The target is the RNA polymerase sigma-70 region 2 domain-containing protein from Mycoplasma todarodis.

Target sequence: MLSKEIENLKKMSNTEIINKMLLDYNEAFDLVIANNQWSFSATPLEKEDVKNIFLSRIPTFIAEYNPEYNLKLKTFLCIRLKHVIFNESRKHNTHKYKVLNQRTQLLDRKYSVKCFSLPDTESHLDFSVLKPFEYSVYLSLFEACKSISFVAREHNVSRYIVERALIEIKRKIKKQLQ

Starting minibinder sequence: SSSSSEDLKGLTRKELIDRLIFLIYALGFNISMYNIIMNKKNPSEKEKRFAAFLKEEIKEVKERIKEIIEALQ

Structure prediction before any mutation:
Amino acid sequence: MLSKEIENLKKMSNTEIINKMLLDYNEAFDLVIANNQWSFSATPLEKEDVKNIFLSRIPTFIAEYNPEYNLKLKTFLCIRLKHVIFNESRKHNTHKYKVLNQRTQLLDRKYSVKCFSLPDTESHLDFSVLKPFEYSVYLSLFEACKSISFVAREHNVSRYIVERALIEIKRKIKKQLQ
Amino acid sequence: SSSSSEDLKGLTRKELIDRLIFLIYALGFNISMYNIIMNKKNPSEKEKRFAAFLKEEIKEVKERIKEIIEALQ
């Protein structure tokens, strides 16, 4: 059923896809934008600018969506929207790289205990085995949707150091699954 | 009704681990957004509906993660 709905969606024109995703999910999109406005609030970007950029990319995101991952389409699109928000903020404000980095650090400090108090799932995966830098890289890459290059600049390290941390993150997670 | 564990039988170990890492990331997003909404003093009805959706998604993603962990055993 879900796979059939996705196959039907992929057959639609770009305009039809965008209109259907707005019909179905616009409320969630607006909430994601509102709760992440801080990342672009000092740029010339308005909420509508970010939303229109996201909407133009929806057909591409639908083509990339794999329902076999059992992540609902709504959630997948909201994650991609958060990624669009951060990427567009970065493009339109080079001075904001410092401001965004400061906001990210403040959010990490403010929410560090809450974000790491994951329900029940933590009994299966232990993130305390990650070194502090590896855990910071994990949060930046996987929760905040940042690129390896962005994370490297954020931590003032080379891309190589971030890539090595990612390898160790994957190895430590994989080891817990054996 | 999640018979999607059959979907996992044809996957390589690398594919299972990549899905697992992706789903752990999605779980982090869902929990973060849920907590942001639920920490508000007076969340709107739209925010309450989105939080309810996120709460159910958290449950489903956790279950899928458990299935992948079992497939990796």

All structures and outcomes here are computed predictions, and real binding may differ.

Trial 1 makes two substitutions in the binder's third helix: Lys46Ala, where the lysine rests against target Glu27, and Phe53Tyr, where the ring lies on target Lys72 and Lys74. Predicted binding is stronger than for the starting design, and the variant becomes the incumbent. Ala46 still touches Glu27, while Tyr53 keeps both lysine contacts and hydrogen-bonds to the side chain and backbone of target Thr75. Adding a polar anchor without giving up ring packing is a plausible cause, though the alanine may contribute.

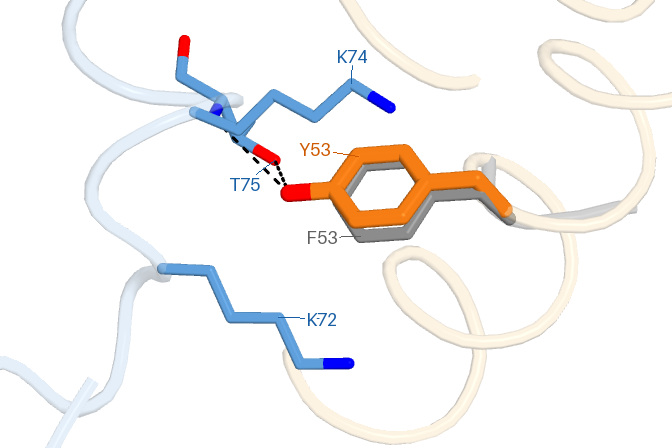
Phe53Tyr beside target Lys72, Lys74 and Thr75, with the old side chain gray, the new one orange and target residues blue. Throughout, dashed lines are the polar contacts of just the one model drawn; only those that persist from model to model count as bonds in the text.

Trial 2 tests Arg64His, farther along the same helix, where the arginine hydrogen-bonds to the backbone of target Glu68 and touches Asn70. The substitution is predicted to be helpful and is carried forward. His64 keeps only the Asn70 contact, so the contacts do not explain the gain, though the hydrogen bond appears dispensable.

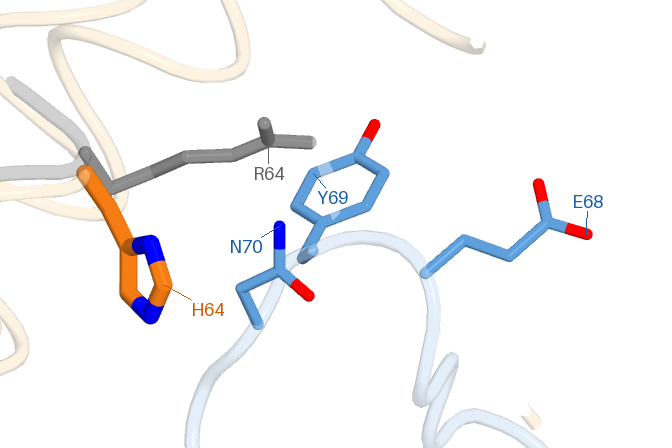
Arg64His with target Glu68, Tyr69 and Asn70.

Trial 3 turns to the second helix with Phe29Tyr, at a ring that sits against target Cys78, Ile79 and Lys82. Predicted affinity is about the same, and the incumbent stays. Tyr29 keeps Ile79 and Lys82 but leaves Cys78, which binder Met33 picks up as the pose shifts. The hydroxyl finds no hydrogen-bond partner on the target, which may be why it brings no benefit.

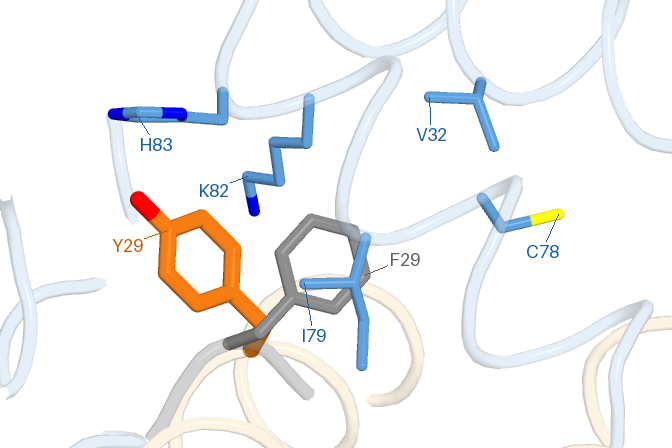
Phe29Tyr among target Val32, Cys78, Ile79, Lys82 and His83.

Trial 4 combines Arg19Leu and Asn35Gln, both in the second helix. Arg19 forms a salt bridge with target Glu68, hydrogen-bonds to its backbone and lies against Tyr69, whereas binder Asn35 only grazes target Pro119. The variant underperforms badly in silico and is dropped. Leu19 retains only Tyr69, and Gln35 remains peripheral, near target Ser117 and Leu118. Binder Phe22 also loses Tyr69, and binder Arg13 comes close to the like-charged target Lys170. Leucine cannot supply the polar bonds to Glu68, a likely part of the cost, but the two substitutions are not separated.

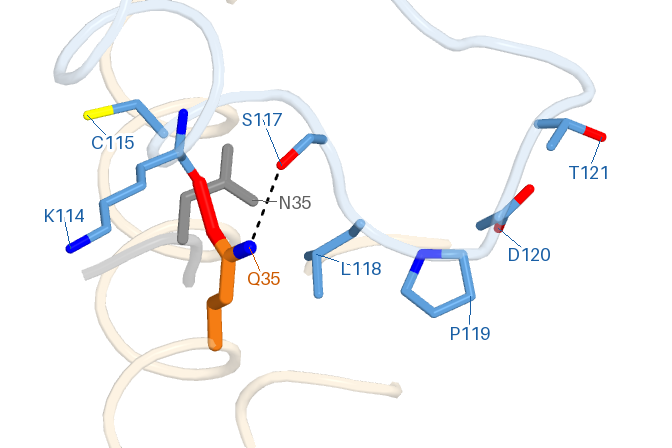
Binder Asn35Gln near target Ser117, Leu118 and Pro119.

Trial 5 pairs Glu57Gln with Ile65Val in the third helix. Glu57 makes a salt bridge with target Lys72 and a hydrogen bond to Thr75, while Ile65 just brushes target Leu177. Together they are predicted to weaken binding, so neither is kept. Gln57 preserves the hydrogen bond and still touches Lys72, Val65 settles against Leu177, and binder Tyr53 slips off Lys72. The likeliest explanation is that a neutral amide cannot pair with the lysine's charge, although the valine could share the blame.

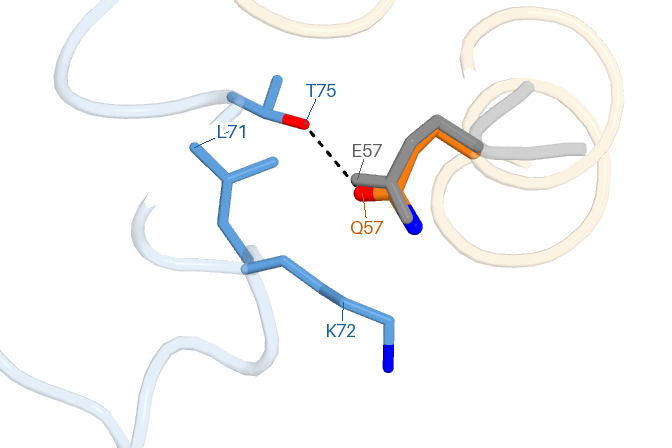
Glu57Gln with target Leu71, Lys72 and Thr75.

Trial 6 introduces Arg19Met and His64Asn, replacing the binder's links to target Glu68 and Tyr69 at the first position and to Asn70 at the second. Predicted affinity is lower, and the incumbent stands. Met19 touches only Tyr69, and Asn64 trades packing on Asn70 for a hydrogen bond to its backbone. Methionine offers length without charge, so the missing Glu68 interactions are again a suspect, alongside the loss of the histidine ring.

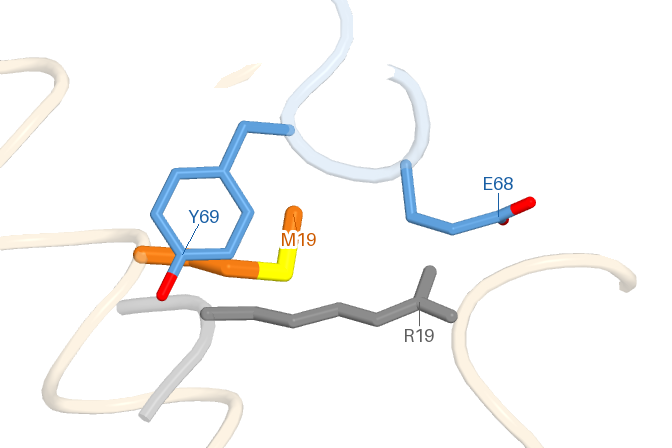
Arg19Met beside target Glu68 and Tyr69.

Trial 7 makes Leu23Glu in the second helix and Ile69Gly in the third. Leu23 lightly contacts target Tyr69 and Asn70, and binder Ile69 rests on target Leu177. The pair is predicted to be very harmful and is discarded. The complex cannot be placed reliably, so there are no new contacts to interpret. Glycine removes a nonpolar side chain and tends to destabilize helices, and glutamate puts a charge in place of a hydrophobic group; either could be responsible.

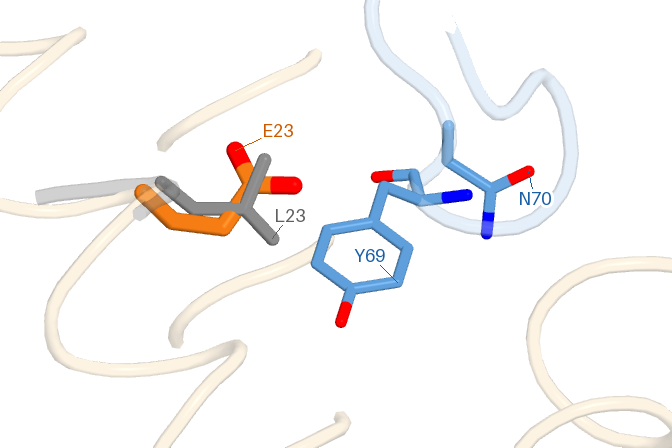
Leu23Glu, overlaid on the incumbent's pose, with target Tyr69 and Asn70.

Trial 8 brings Ser4Tyr to the first helix, where the serine scarcely reaches target Asn70, and Met33Glu to the second, where the methionine lies against target Asn35. This variant outperforms the incumbent in silico and replaces it. Tyr4 packs against Asn70, while Glu33 hydrogen-bonds to target Asn35 and Asn36 and forms a salt bridge with Lys82. A carboxylate seems well matched to this patch of amides and positive charge, but the added ring may also account for some of the gain.

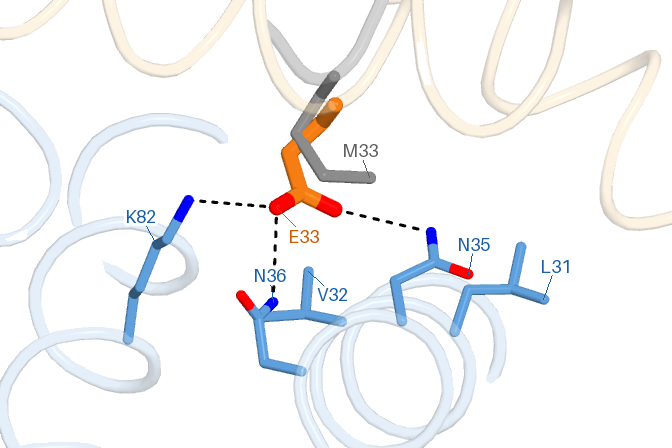
Met33Glu among target Leu31, Val32, Asn35, Asn36 and Lys82.

Trial 9 tests Arg19Lys with Ile21Leu. The arginine still holds target Glu68 and Tyr69, and Ile21, on the same helix, has no consistent contact with the target. Predicted binding is weaker, and the pair is set aside. Lys19 keeps Tyr69 and the bond to the Glu68 backbone but makes no salt bridge, while Leu21 reaches target Tyr138. Positive charge alone may not reproduce the reach and geometry of arginine, though the leucine and the shifted pose cloud that reading.

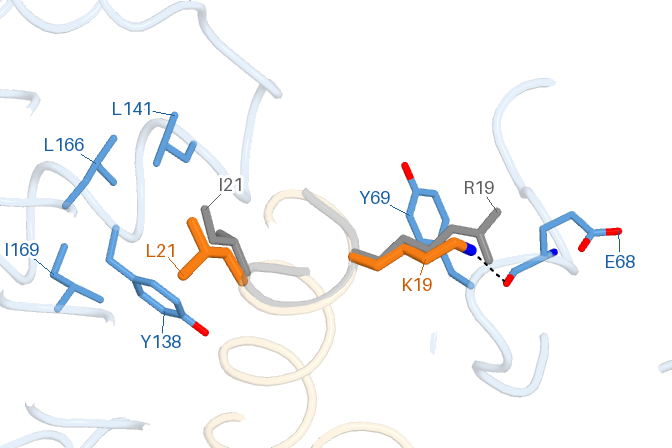
Arg19Lys and Ile21Leu with target Glu68, Tyr69, Tyr138, Leu141, Leu166 and Ile169.

Trial 10 makes Leu23His alone, at a leucine that skims target Tyr69, Asn70 and Leu71. The substitution is predicted to be harmless but no improvement, and it is not adopted. His23 hydrogen-bonds to the backbone of Tyr69, and binder His64 to that of Asn70. Meanwhile, binder Arg19 loses its salt bridge with target Glu68, and binder Tyr25 its hydrogen bond to target His83. The gains and losses may roughly cancel.

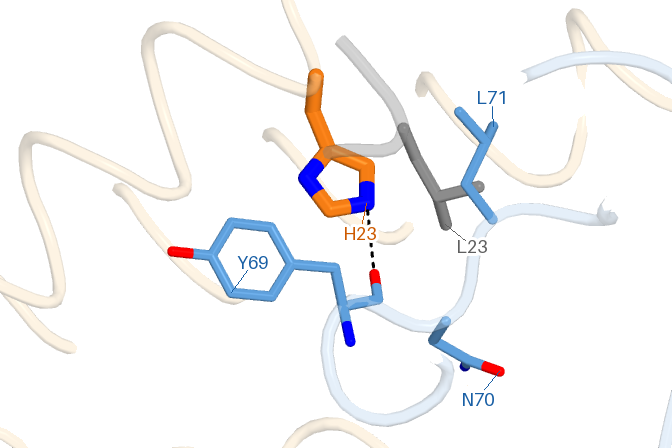
Leu23His beside target Tyr69, Asn70 and Leu71.

Trial 11 tests Arg19His by itself, changing the residue that bridges to target Glu68 and leans on Tyr69. Predicted affinity is lower, so arginine stays. His19 packs against Tyr69 and hydrogen-bonds to its backbone, but loses Glu68 entirely. With no second substitution involved, this is the clearest sign that a shorter, mostly neutral side chain gives up something useful here.

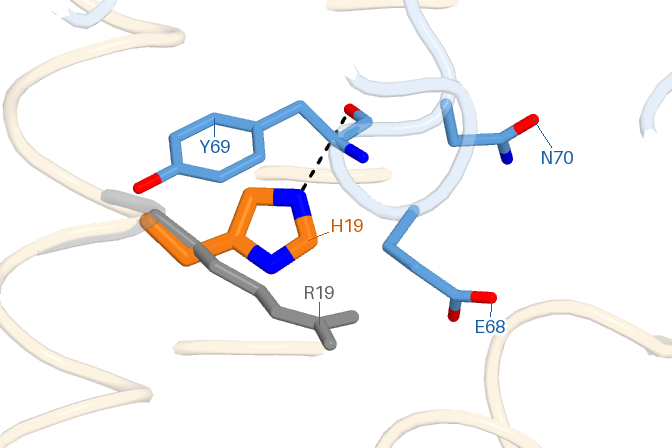
Arg19His with target Glu68, Tyr69 and Asn70.

Trial 12 combines Ile24Tyr and Glu33Tyr in the second helix. Ile24 touches target His124, and Glu33 bonds to target Asn35, Asn36 and Lys82. Predicted binding is far weaker, and both are rejected. Tyr24 spreads over target Ser123, His124 and Leu125, with backbone hydrogen bonds to the latter two. Tyr33 bonds to the backbone of target Leu31 and Val32 and packs on Val32 and Asn35, but the salt bridge is gone. These new contacts apparently fail to offset the lost carboxylate or the cost of accommodating bulky rings, and neither substitution can be blamed alone.

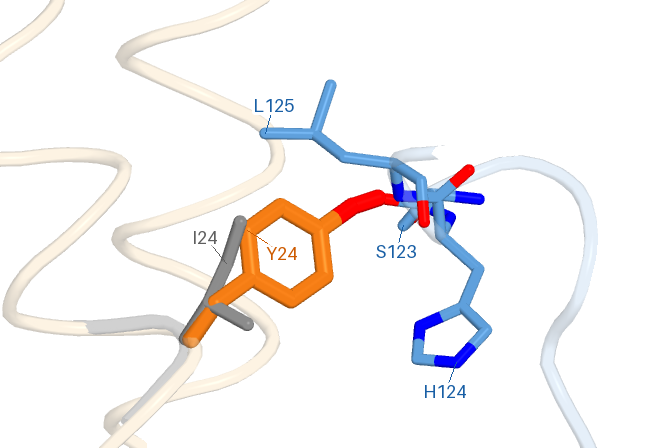
Ile24Tyr against target Ser123, His124 and Leu125.

Trial 13 joins Arg19His to Phe22Val. Arg19 engages target Glu68 and Tyr69, and Phe22, one helical turn away, nestles among target Tyr69, Leu71 and Phe76. The variant performs about as well as the incumbent in silico and does not displace it. His19 and Val22 each touch only Tyr69, while binder Ile24 gains target Phe142. Since Arg19His alone is predicted to be harmful, the valine appears to compensate, perhaps by letting the helix settle differently. The contacts do not fully explain this, but the preference for arginine evidently depends on its surroundings.

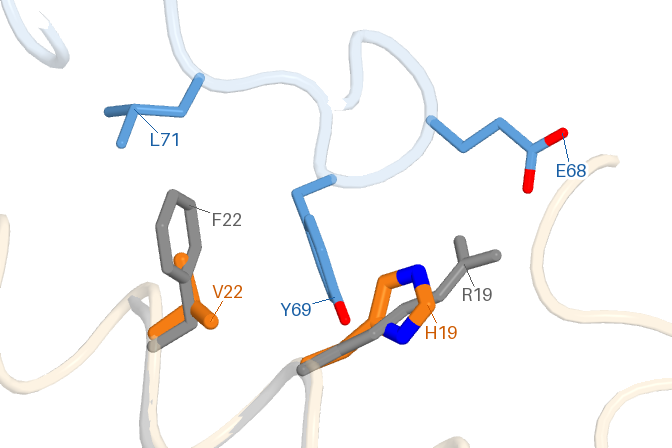
Arg19His and Phe22Val with target Glu68, Tyr69 and Leu71.

Trial 14 makes Ile69Leu near the end of the binder's third helix, where the isoleucine contacts target Leu177. Predicted affinity is essentially unchanged, and isoleucine is retained. Leu69 lies against target Lys170 and Lys174 instead. Exchanging one packing surface for another suggests that this position accepts either shape of nonpolar side chain.

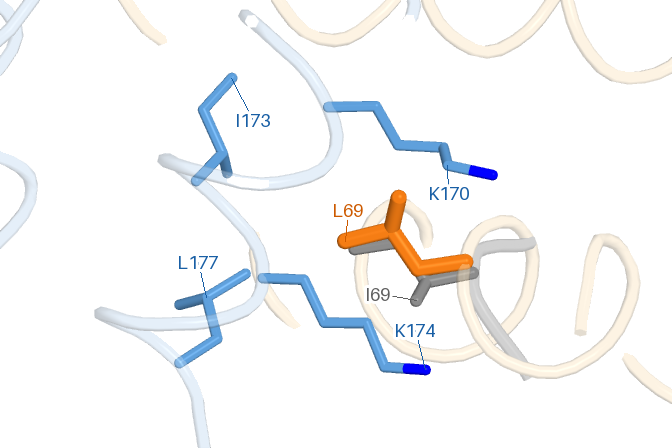
Ile69Leu near target Lys170, Ile173, Lys174 and Leu177.

Trial 15 pairs Tyr25His with Asn30Leu in the second helix. Tyr25 contacts target Ile79, His83 and Glu143 and hydrogen-bonds to His83, while Asn30 hardly reaches target Thr75. The pair is predicted to strengthen binding and becomes the incumbent. His25 keeps the hydrogen bond and now packs against target Phe142, and Leu30 rests on Thr75. The smaller ring may fit better, and leucine adds nonpolar contact while favoring a helix more than asparagine does, but their shares are unknown.

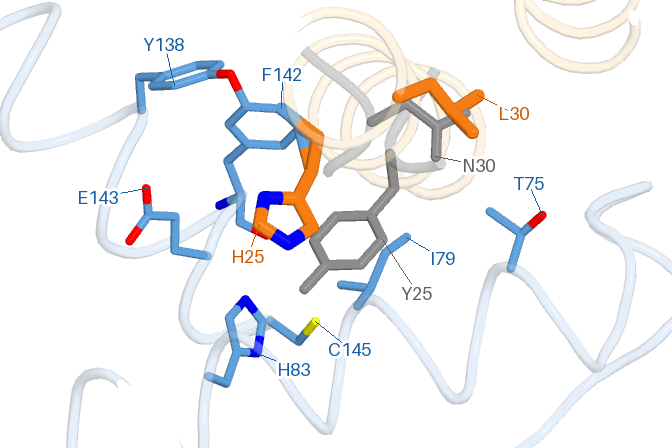
Tyr25His and Asn30Leu with target Thr75, Ile79, His83, Tyr138, Phe142 and Glu143.

That variant is the best overall, carrying Ser4Tyr, Tyr25His, Asn30Leu, Met33Glu, Lys46Ala, Phe53Tyr and Arg64His. Its predicted binding is far stronger than the starting design's, and its interface is modelled with confidence.

Final sequence: SSSYSEDLKGLTRKELIDRLIFLIHALGFLISEYNIIMNKKNPSEAEKRFAAYLKEEIKEVKEHIKEIIEALQ

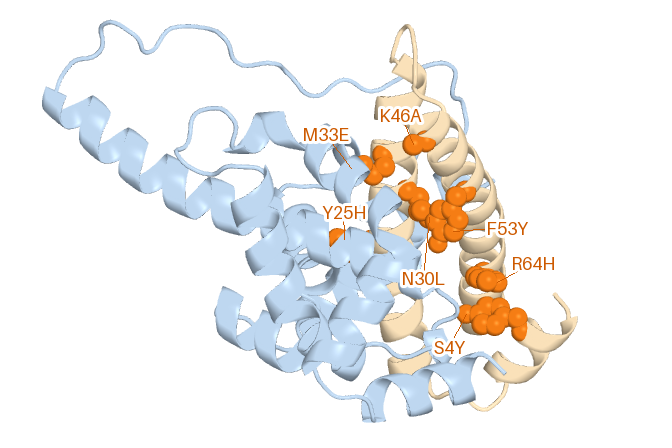
The final complex, with the target pale blue, the binder pale orange and side chains that differ from the start as orange spheres.

For this target, the predictions favor nonpolar packing from the binder's second and third helices, supported by well-placed polar partners. Binder Phe22 covers target Tyr69, Leu71 and Phe76, although valine is tolerated there alongside His19. Binder Phe29 covers target Cys78, Ile79 and Lys82 and needs no hydroxyl. Binder Phe50, never varied, covers target Ala28, Leu31 and Val32. Nonpolar side chains at binder positions 24 and 69 meet target Tyr138 and Phe142, and Lys174, respectively.

The favored charged residues are binder Arg19 facing target Glu68, Glu33 facing Lys82 and Asn36, and Glu57 facing Lys72. Target Thr75 suits a hydrogen-bonding tyrosine at binder position 53 with leucine at 30, target His83 suits histidine at 25, and target Asn70 suits rings at 4 and 64. Of the adopted substitutions, only Arg64His is supported on its own; the rest are supported as pairs.

The predictions argue against replacing Arg19 in isolation, and more tentatively against removing the charge at 33 or 57. They strongly disfavor Arg19Leu with Asn35Gln, Leu23Glu with Ile69Gly, and tyrosines at both 24 and 33. Extra contacts alone are a poor guide to predicted affinity here, especially when they come at the expense of a salt bridge.